The starting design was an 82-residue helical minibinder modelled against PilZ, a pilus assembly protein from Sphingorhabdus.

Target sequence: MAGDEHLFNSRLFRRDEVRIAGEVRERGGAKQKISVIDLSQAGFRMHCVFLIPKDRTIFLTMPGLEAMEARIAWHQDDYYGCAFARKLYPAVFEHIIKTNPALALHR

Starting sequence: SEESSSVKEEIRELIDILSDLLQRLLENGAPSSVIDSIEDIFALLAQGHNTMSDEELQAQFLDSEEFRRKLEEVFRFAEEQQ

The predicted pose of the binder on its target:
Amino acid sequence: MAGDEHLFNSRLFRRDEVRIAGEVRERGGAKQKISVIDLSQAGFRMHCVFLIPKDRTIFLTMPGLEAMEARIAWHQDDYYGCAFARKLYPAVFEHIIKTNPALALHR
Amino acid sequence: SEESSSVKEEIRELIDILSDLLQRLLENGAPSSVIDSIEDIFALLAQGHNTMSDEELQAQFLDSEEFRRKLEEVFRFAEEQQ
Repeated sequence: MAGDEHLFNSRLFRRDEVRIAGEVRERGGAKQKISVIDLSQAGFRMHCVFLIPKDRTIFLTMPGLEAMEARIAWHQDDYYGCAFARKLYPAVFEHIIKTNPALALHR
Repeated sequence: SEESSSVKEEIRELIDILSDLLQRLLENGAPSSVIDSIEDIFALLAQGHNTMSDEELQAQFLDSEEFRRKLEEVFRFAEEQQ
């Protein structure tokens, strides 16, 4: 799998591992508890035990932040990969990462 | 309501194609770097579809040789995986 290369350079958007207890809802639906397990300015991945069909728009709420619209790109088992409808501003992304480091969540 | 928009429909089709591709690649155990890269392309298209005008979408994606080459590399890689 020597591949290269520039196509698969992930430098478009830095991703950080996190563990953020949050909620998602579909349009018109009830809120469901989830865990955000990684995050970038462009999107996130979450653990969600409820089935959400792949073509749904969802709204993610993390503590202290307003709801953010996202679209599901893929799902496998209880994991979902999602893209935000609008990129997070860099300052918002940095704030979330600083206040939710994955290592600190083990305590 | 006469927004048309064959441009917006083309972008939506690309979004759906990439989502289906991501699903197949995950089922086949593709490397996470591939999944990450294609997710980023999916996000660029989804965000463009949500925020850009038809003229911007045409210029940035449909008329962009750079974007076309990136899509071709994605699809070529997908064929090589299975």

The binder's first helix lay against the target's strand around W74. Its second ran from the target's L7 and F8, past R15 and R45, to the loop bearing R86 and K87, while its fourth also met L7 and F8. All structures and effects on binding described here were computed, not measured.

## Candidate 1: L26M and Q47V

The predicted outcome of L26M with Q47V was a loss of affinity. In helix 1, methionine kept leucine's contacts with the target's W74 and Q76. In helix 2, valine still lay against the target's R86 and K87, but lacked the amide that had hydrogen-bonded to the backbone of A42 and F84. Those missing bonds were the likelier cost.

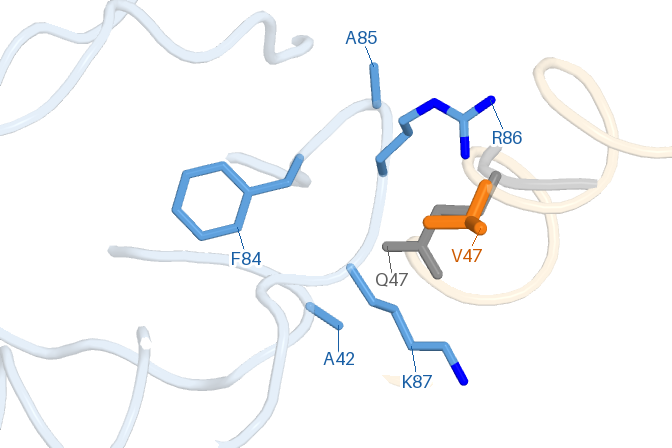
Q47V beside target A42 and F84 to K87, with the old side chain gray, the new one orange and the target's residues blue. Only one of the repeated predictions is pictured each time, with dashes for its possible hydrogen bonds; only those that persist from model to model count as bonds in the text.

## Candidate 2: F42Q and F77S

With F42Q and F77S, the modelled grip loosened greatly, and the binder could not be placed reliably. F42 had rested on the target's R71, I72, A73 and A83, and F77 on its F8. Both changes replaced an aromatic ring with a polar group, probably a poor match for these nonpolar contacts.

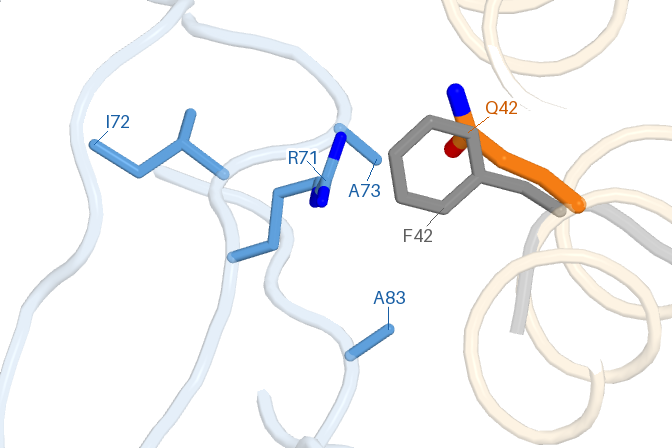
F42Q, laid onto the earlier design's pose, with target R71, I72, A73 and A83.

## Candidate 3: S33Q and D40A

For the binder carrying S33Q and D40A, predicted association was strongly disfavored relative to the best design so far, and its position was uncertain. S33 had only grazed the target's F8, whereas D40 had paired with R15 and lain against L12 and F13. Losing that carboxylate seemed the more plausible cause.

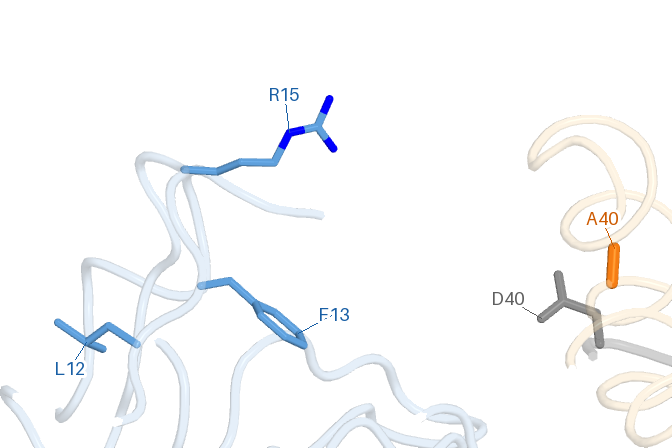
D40A near target L12, F13 and R15.

## Candidate 4: F42A and E73D

F42A with E73D brought a large predicted loss of affinity and left no dependable arrangement of the complex. Alanine presumably could not cover the target surface beneath the F42 ring, and aspartate had less reach than E73, which had touched the target's L7. Either shortening could have contributed.

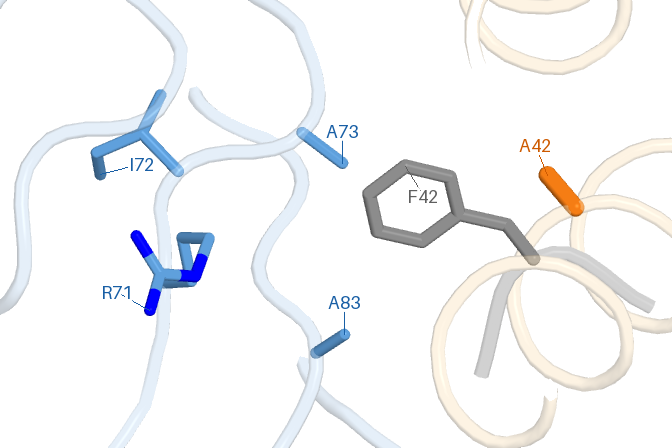
F42A opposite target R71, I72, A73 and A83.

## Candidate 5: E65P and Q81L

The computed grip of the E65P and Q81L variant neither tightened nor loosened appreciably. Neither helix 4 position made lasting contact with the target before or after, which may explain why even a helix-disrupting proline was tolerated. The changes were not kept.

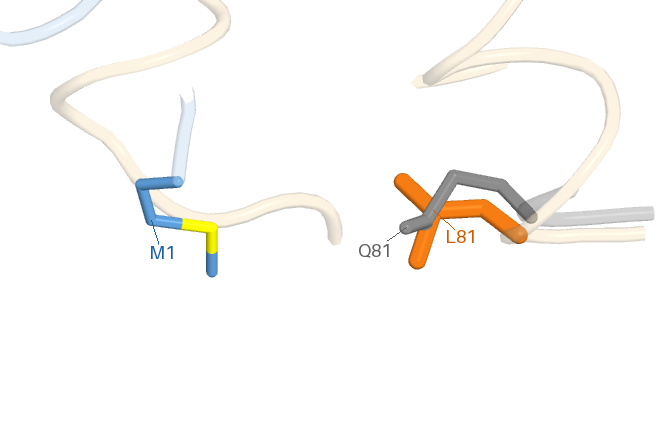
Q81L with target M1.

## Candidate 6: S33R and E73M

With S33R and E73M, predicted association was favored over the best design so far. Arginine lay against the target's F8, which serine had hardly reached, and methionine took over glutamate's contact with L7. A long arginine can cover an aromatic ring, and methionine suits a leucine neighbor, so either may have helped. Both were carried forward.

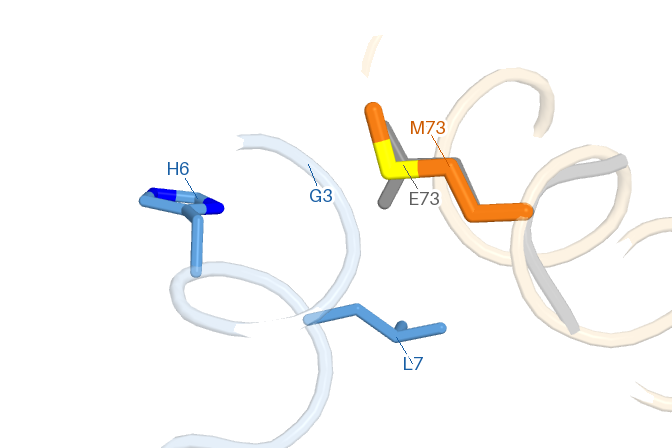
E73M near target G3, H6 and L7.

## Candidate 7: E80F

E80F was predicted to lower affinity. It removed a negative charge near the target's D4, which might have been expected to help, but phenylalanine found no stable partner. The contacts did not explain the loss.

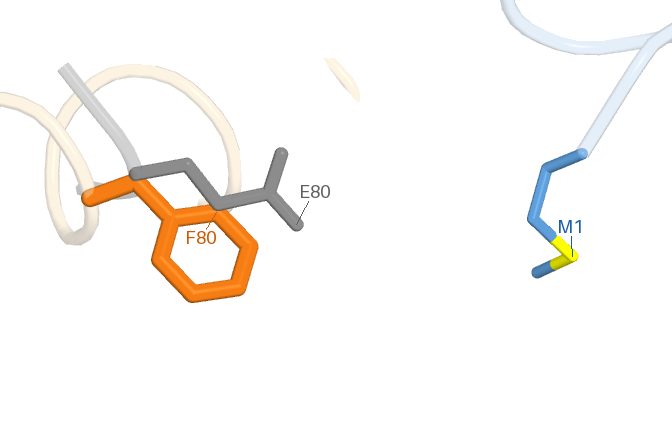
E80F with target M1.

## Candidate 8: D20N and D36R

Under D20N and D36R, the modelled grip slackened sharply. The binder's salt bridge from position 20 to the target's K54 became a hydrogen bond. At position 36, an acid paired with the target's R45 gave way to a positive charge near both R11 and R45. The new arginine reached the target's D38 and lay against R45, but this apparently did not offset the repulsion and lost pairings.

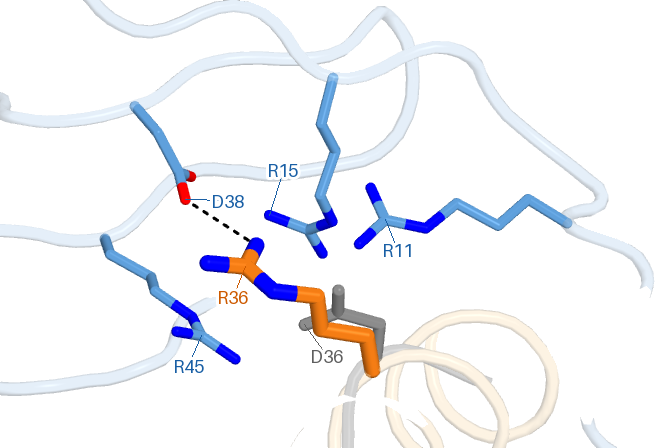
D36R among target R11, R15, D38 and R45.

## Candidate 9: F77L

For the binder carrying F77L, computed association was far less favorable than for the best design so far. Leucine did not maintain the contact with the target's F8. The binder's V34 and S37 also lost F8, and its K70 lost L7. This single change suggested that the ring held a whole cluster together, and that hydrophobicity alone was insufficient.

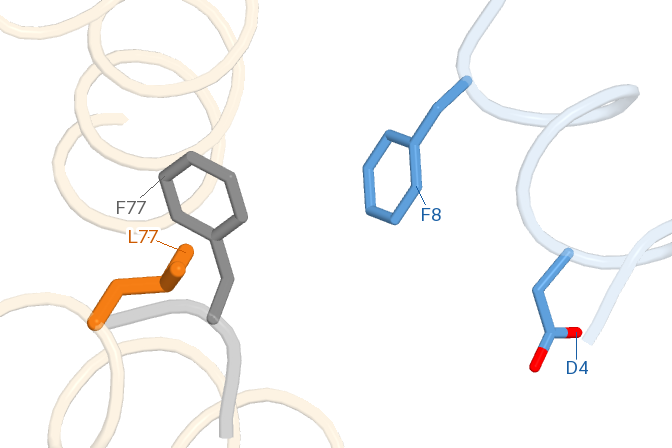
F77L near target D4 and F8.

## Candidate 10: E39R and E80Q

The prediction for E39R with E80Q was a large loss of affinity, with the binder's placement unresolved. E39 had formed a salt bridge with the target's R45 and had both hydrogen-bonded to and rested on W74. Reversing its charge beside an arginine probably mattered more than neutralizing the peripheral E80.

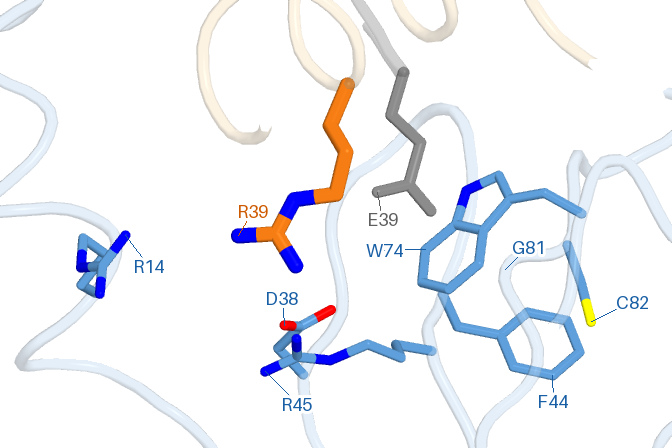
E39R with target residues including D38, R45 and W74.

## Candidate 11: D20L and E80D

With D20L and E80D, the predicted grip weakened. Leucine only brushed the target's K54, to which aspartate had made a salt bridge, and the binder's N50 lost its packing against the target's A85. D80 made no persistent contact. The missing ion pair offered a plausible reason, though the changes were not separated.

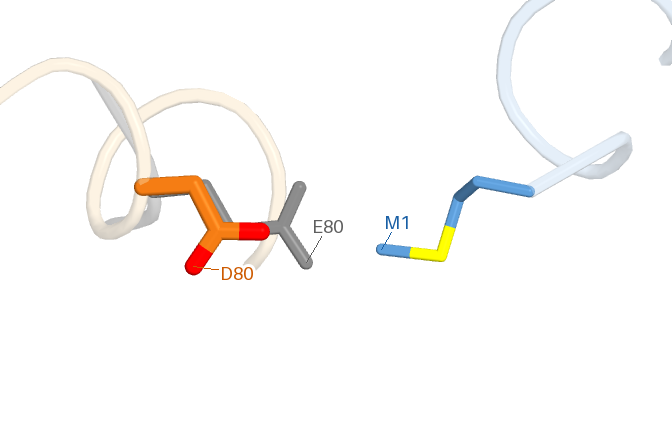
E80D with target M1.

## Candidate 12: S19V and I41F

For S19V with I41F, modelled association was heavily disfavored, and no trustworthy binding position emerged. The S19 hydroxyl had hydrogen-bonded to the target's K54 and the backbone of A73, which a valine side chain cannot do. I41 had no regular contact with the target, but a ring there might have disturbed the binder's own packing.

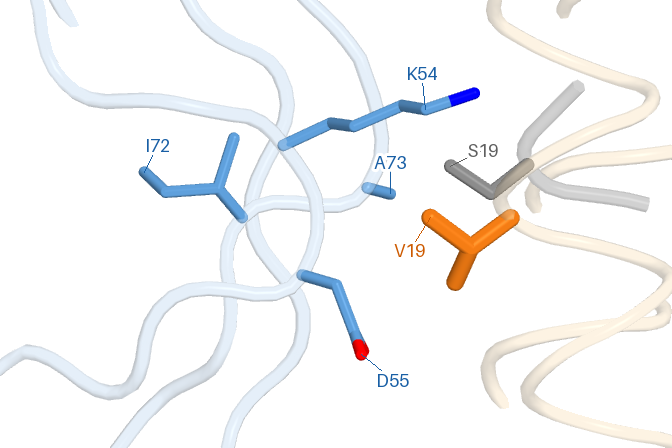
S19V near target K54, D55, I72 and A73.

## Candidate 13: S19W and Q23H

S19W with Q23H gave a steep predicted fall in affinity and an ill-defined complex. Tryptophan put a bulky ring where a small hydroxyl had bonded to the target, while histidine may not have reproduced the hydrogen bond from Q23 to the target's H75 backbone. Helix 1 seemed to need closely fitting polar groups here.

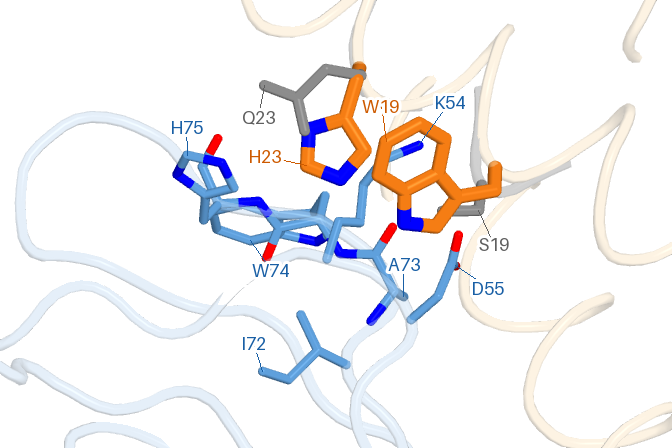
S19W and Q23H, laid onto the earlier design's pose, with target K54, D55 and I72 to H75.

## Candidate 14: L26V and Q47Y

The computed hold of the L26V and Q47Y variant loosened greatly. Valine preserved the contacts with the target's W74 and Q76. Tyrosine lay against the target's R86 and K87, and the binder's Q23 gained contact with K54, but the hydrogen bonds to the A42 and F84 backbone disappeared. As with Q47V, packing apparently could not replace them, although position 26 changed on both occasions.

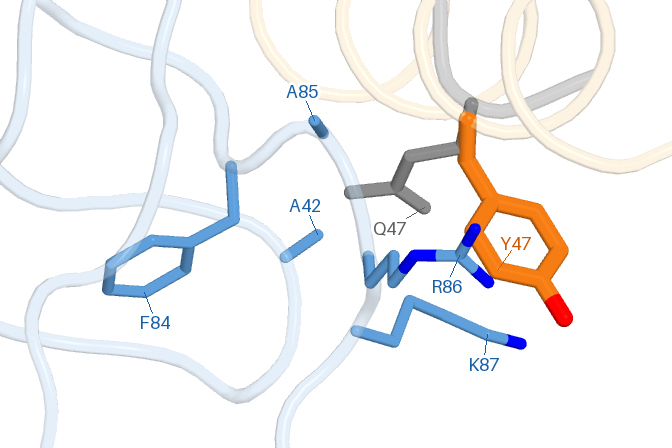
Q47Y beside target A42 and F84 to K87.

## Candidate 15: F42S

With F42S, predicted association was much poorer than for the best design so far, and the binder had no well-defined seat. Serine removed the ring that had covered the target's R71, A73 and A83. Made alone, this change supported the inference from F42Q and F42A that the site needed a large nonpolar side chain.

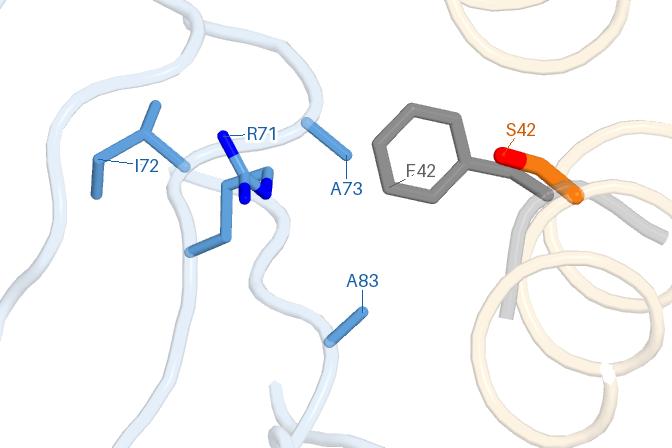
F42S opposite target R71, I72, A73 and A83.

## Candidate 16: A46Y

The predicted outcome of A46Y was a large gain of affinity. Alanine had made no sustained contact, whereas tyrosine, one helical turn from F42, spread across the target's A70, R71, A83, F84 and A85. The binder's N50 lost its hydrogen bond to the target's A85, K70 left L7, and E80 no longer sat near D4. Covering vacant, largely nonpolar surface probably outweighed the lost contacts, and the change was kept.

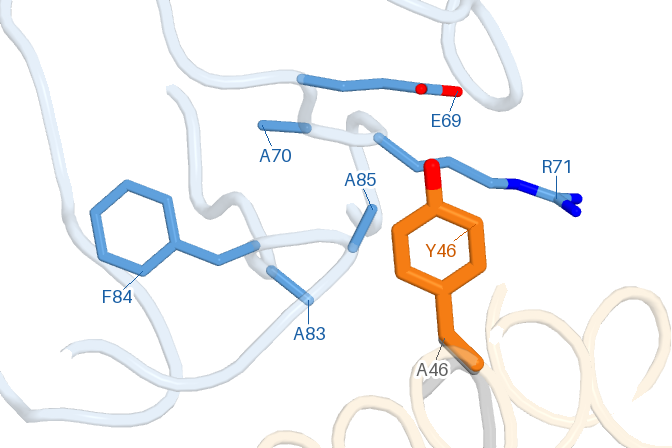
A46Y with target E69 to R71 and A83 to A85.

## The resulting design

The best design overall carried S33R, E73M and A46Y. It was predicted to bind far better than the starting design, with a confidently modelled interface.

Final sequence: SEESSSVKEEIRELIDILSDLLQRLLENGAPSRVIDSIEDIFALLYQGHNTMSDEELQAQFLDSEEFRRKLEMVFRFAEEQQ

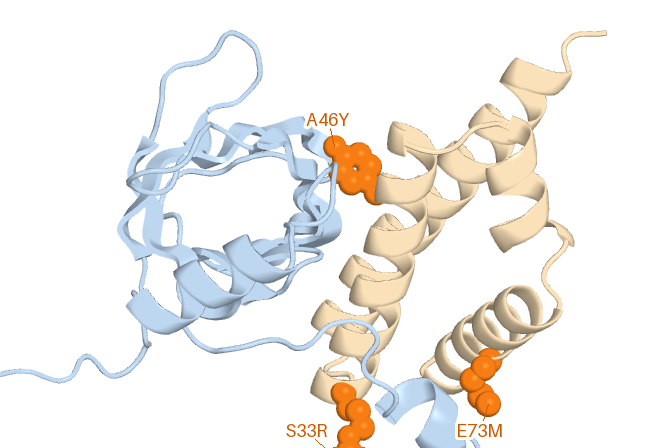
The final complex, with the target pale blue, the binder pale orange and side chains that differ from the start as orange spheres.

The predictions favored aromatic rings at binder positions 42 and 46, over the target's R71 and the surrounding alanines, and at 77, against its F8. Each was supported by a single change. Long side chains at 33 and 73, covering the target's F8 and L7, were favored as a pair.

Evidence for the polar contacts came from paired changes and was less certain. It favored acids at binder positions 36, 39 and 40, facing the target's R11, R15 and R45, and at 20, facing K54. It also favored a small hydroxyl at 19 and glutamines at 23 and 47, all bonding to the target's backbone. The changes to avoid were shrinking the rings, placing positive charge against the arginine cluster, and trading backbone hydrogen bonds for nonpolar bulk.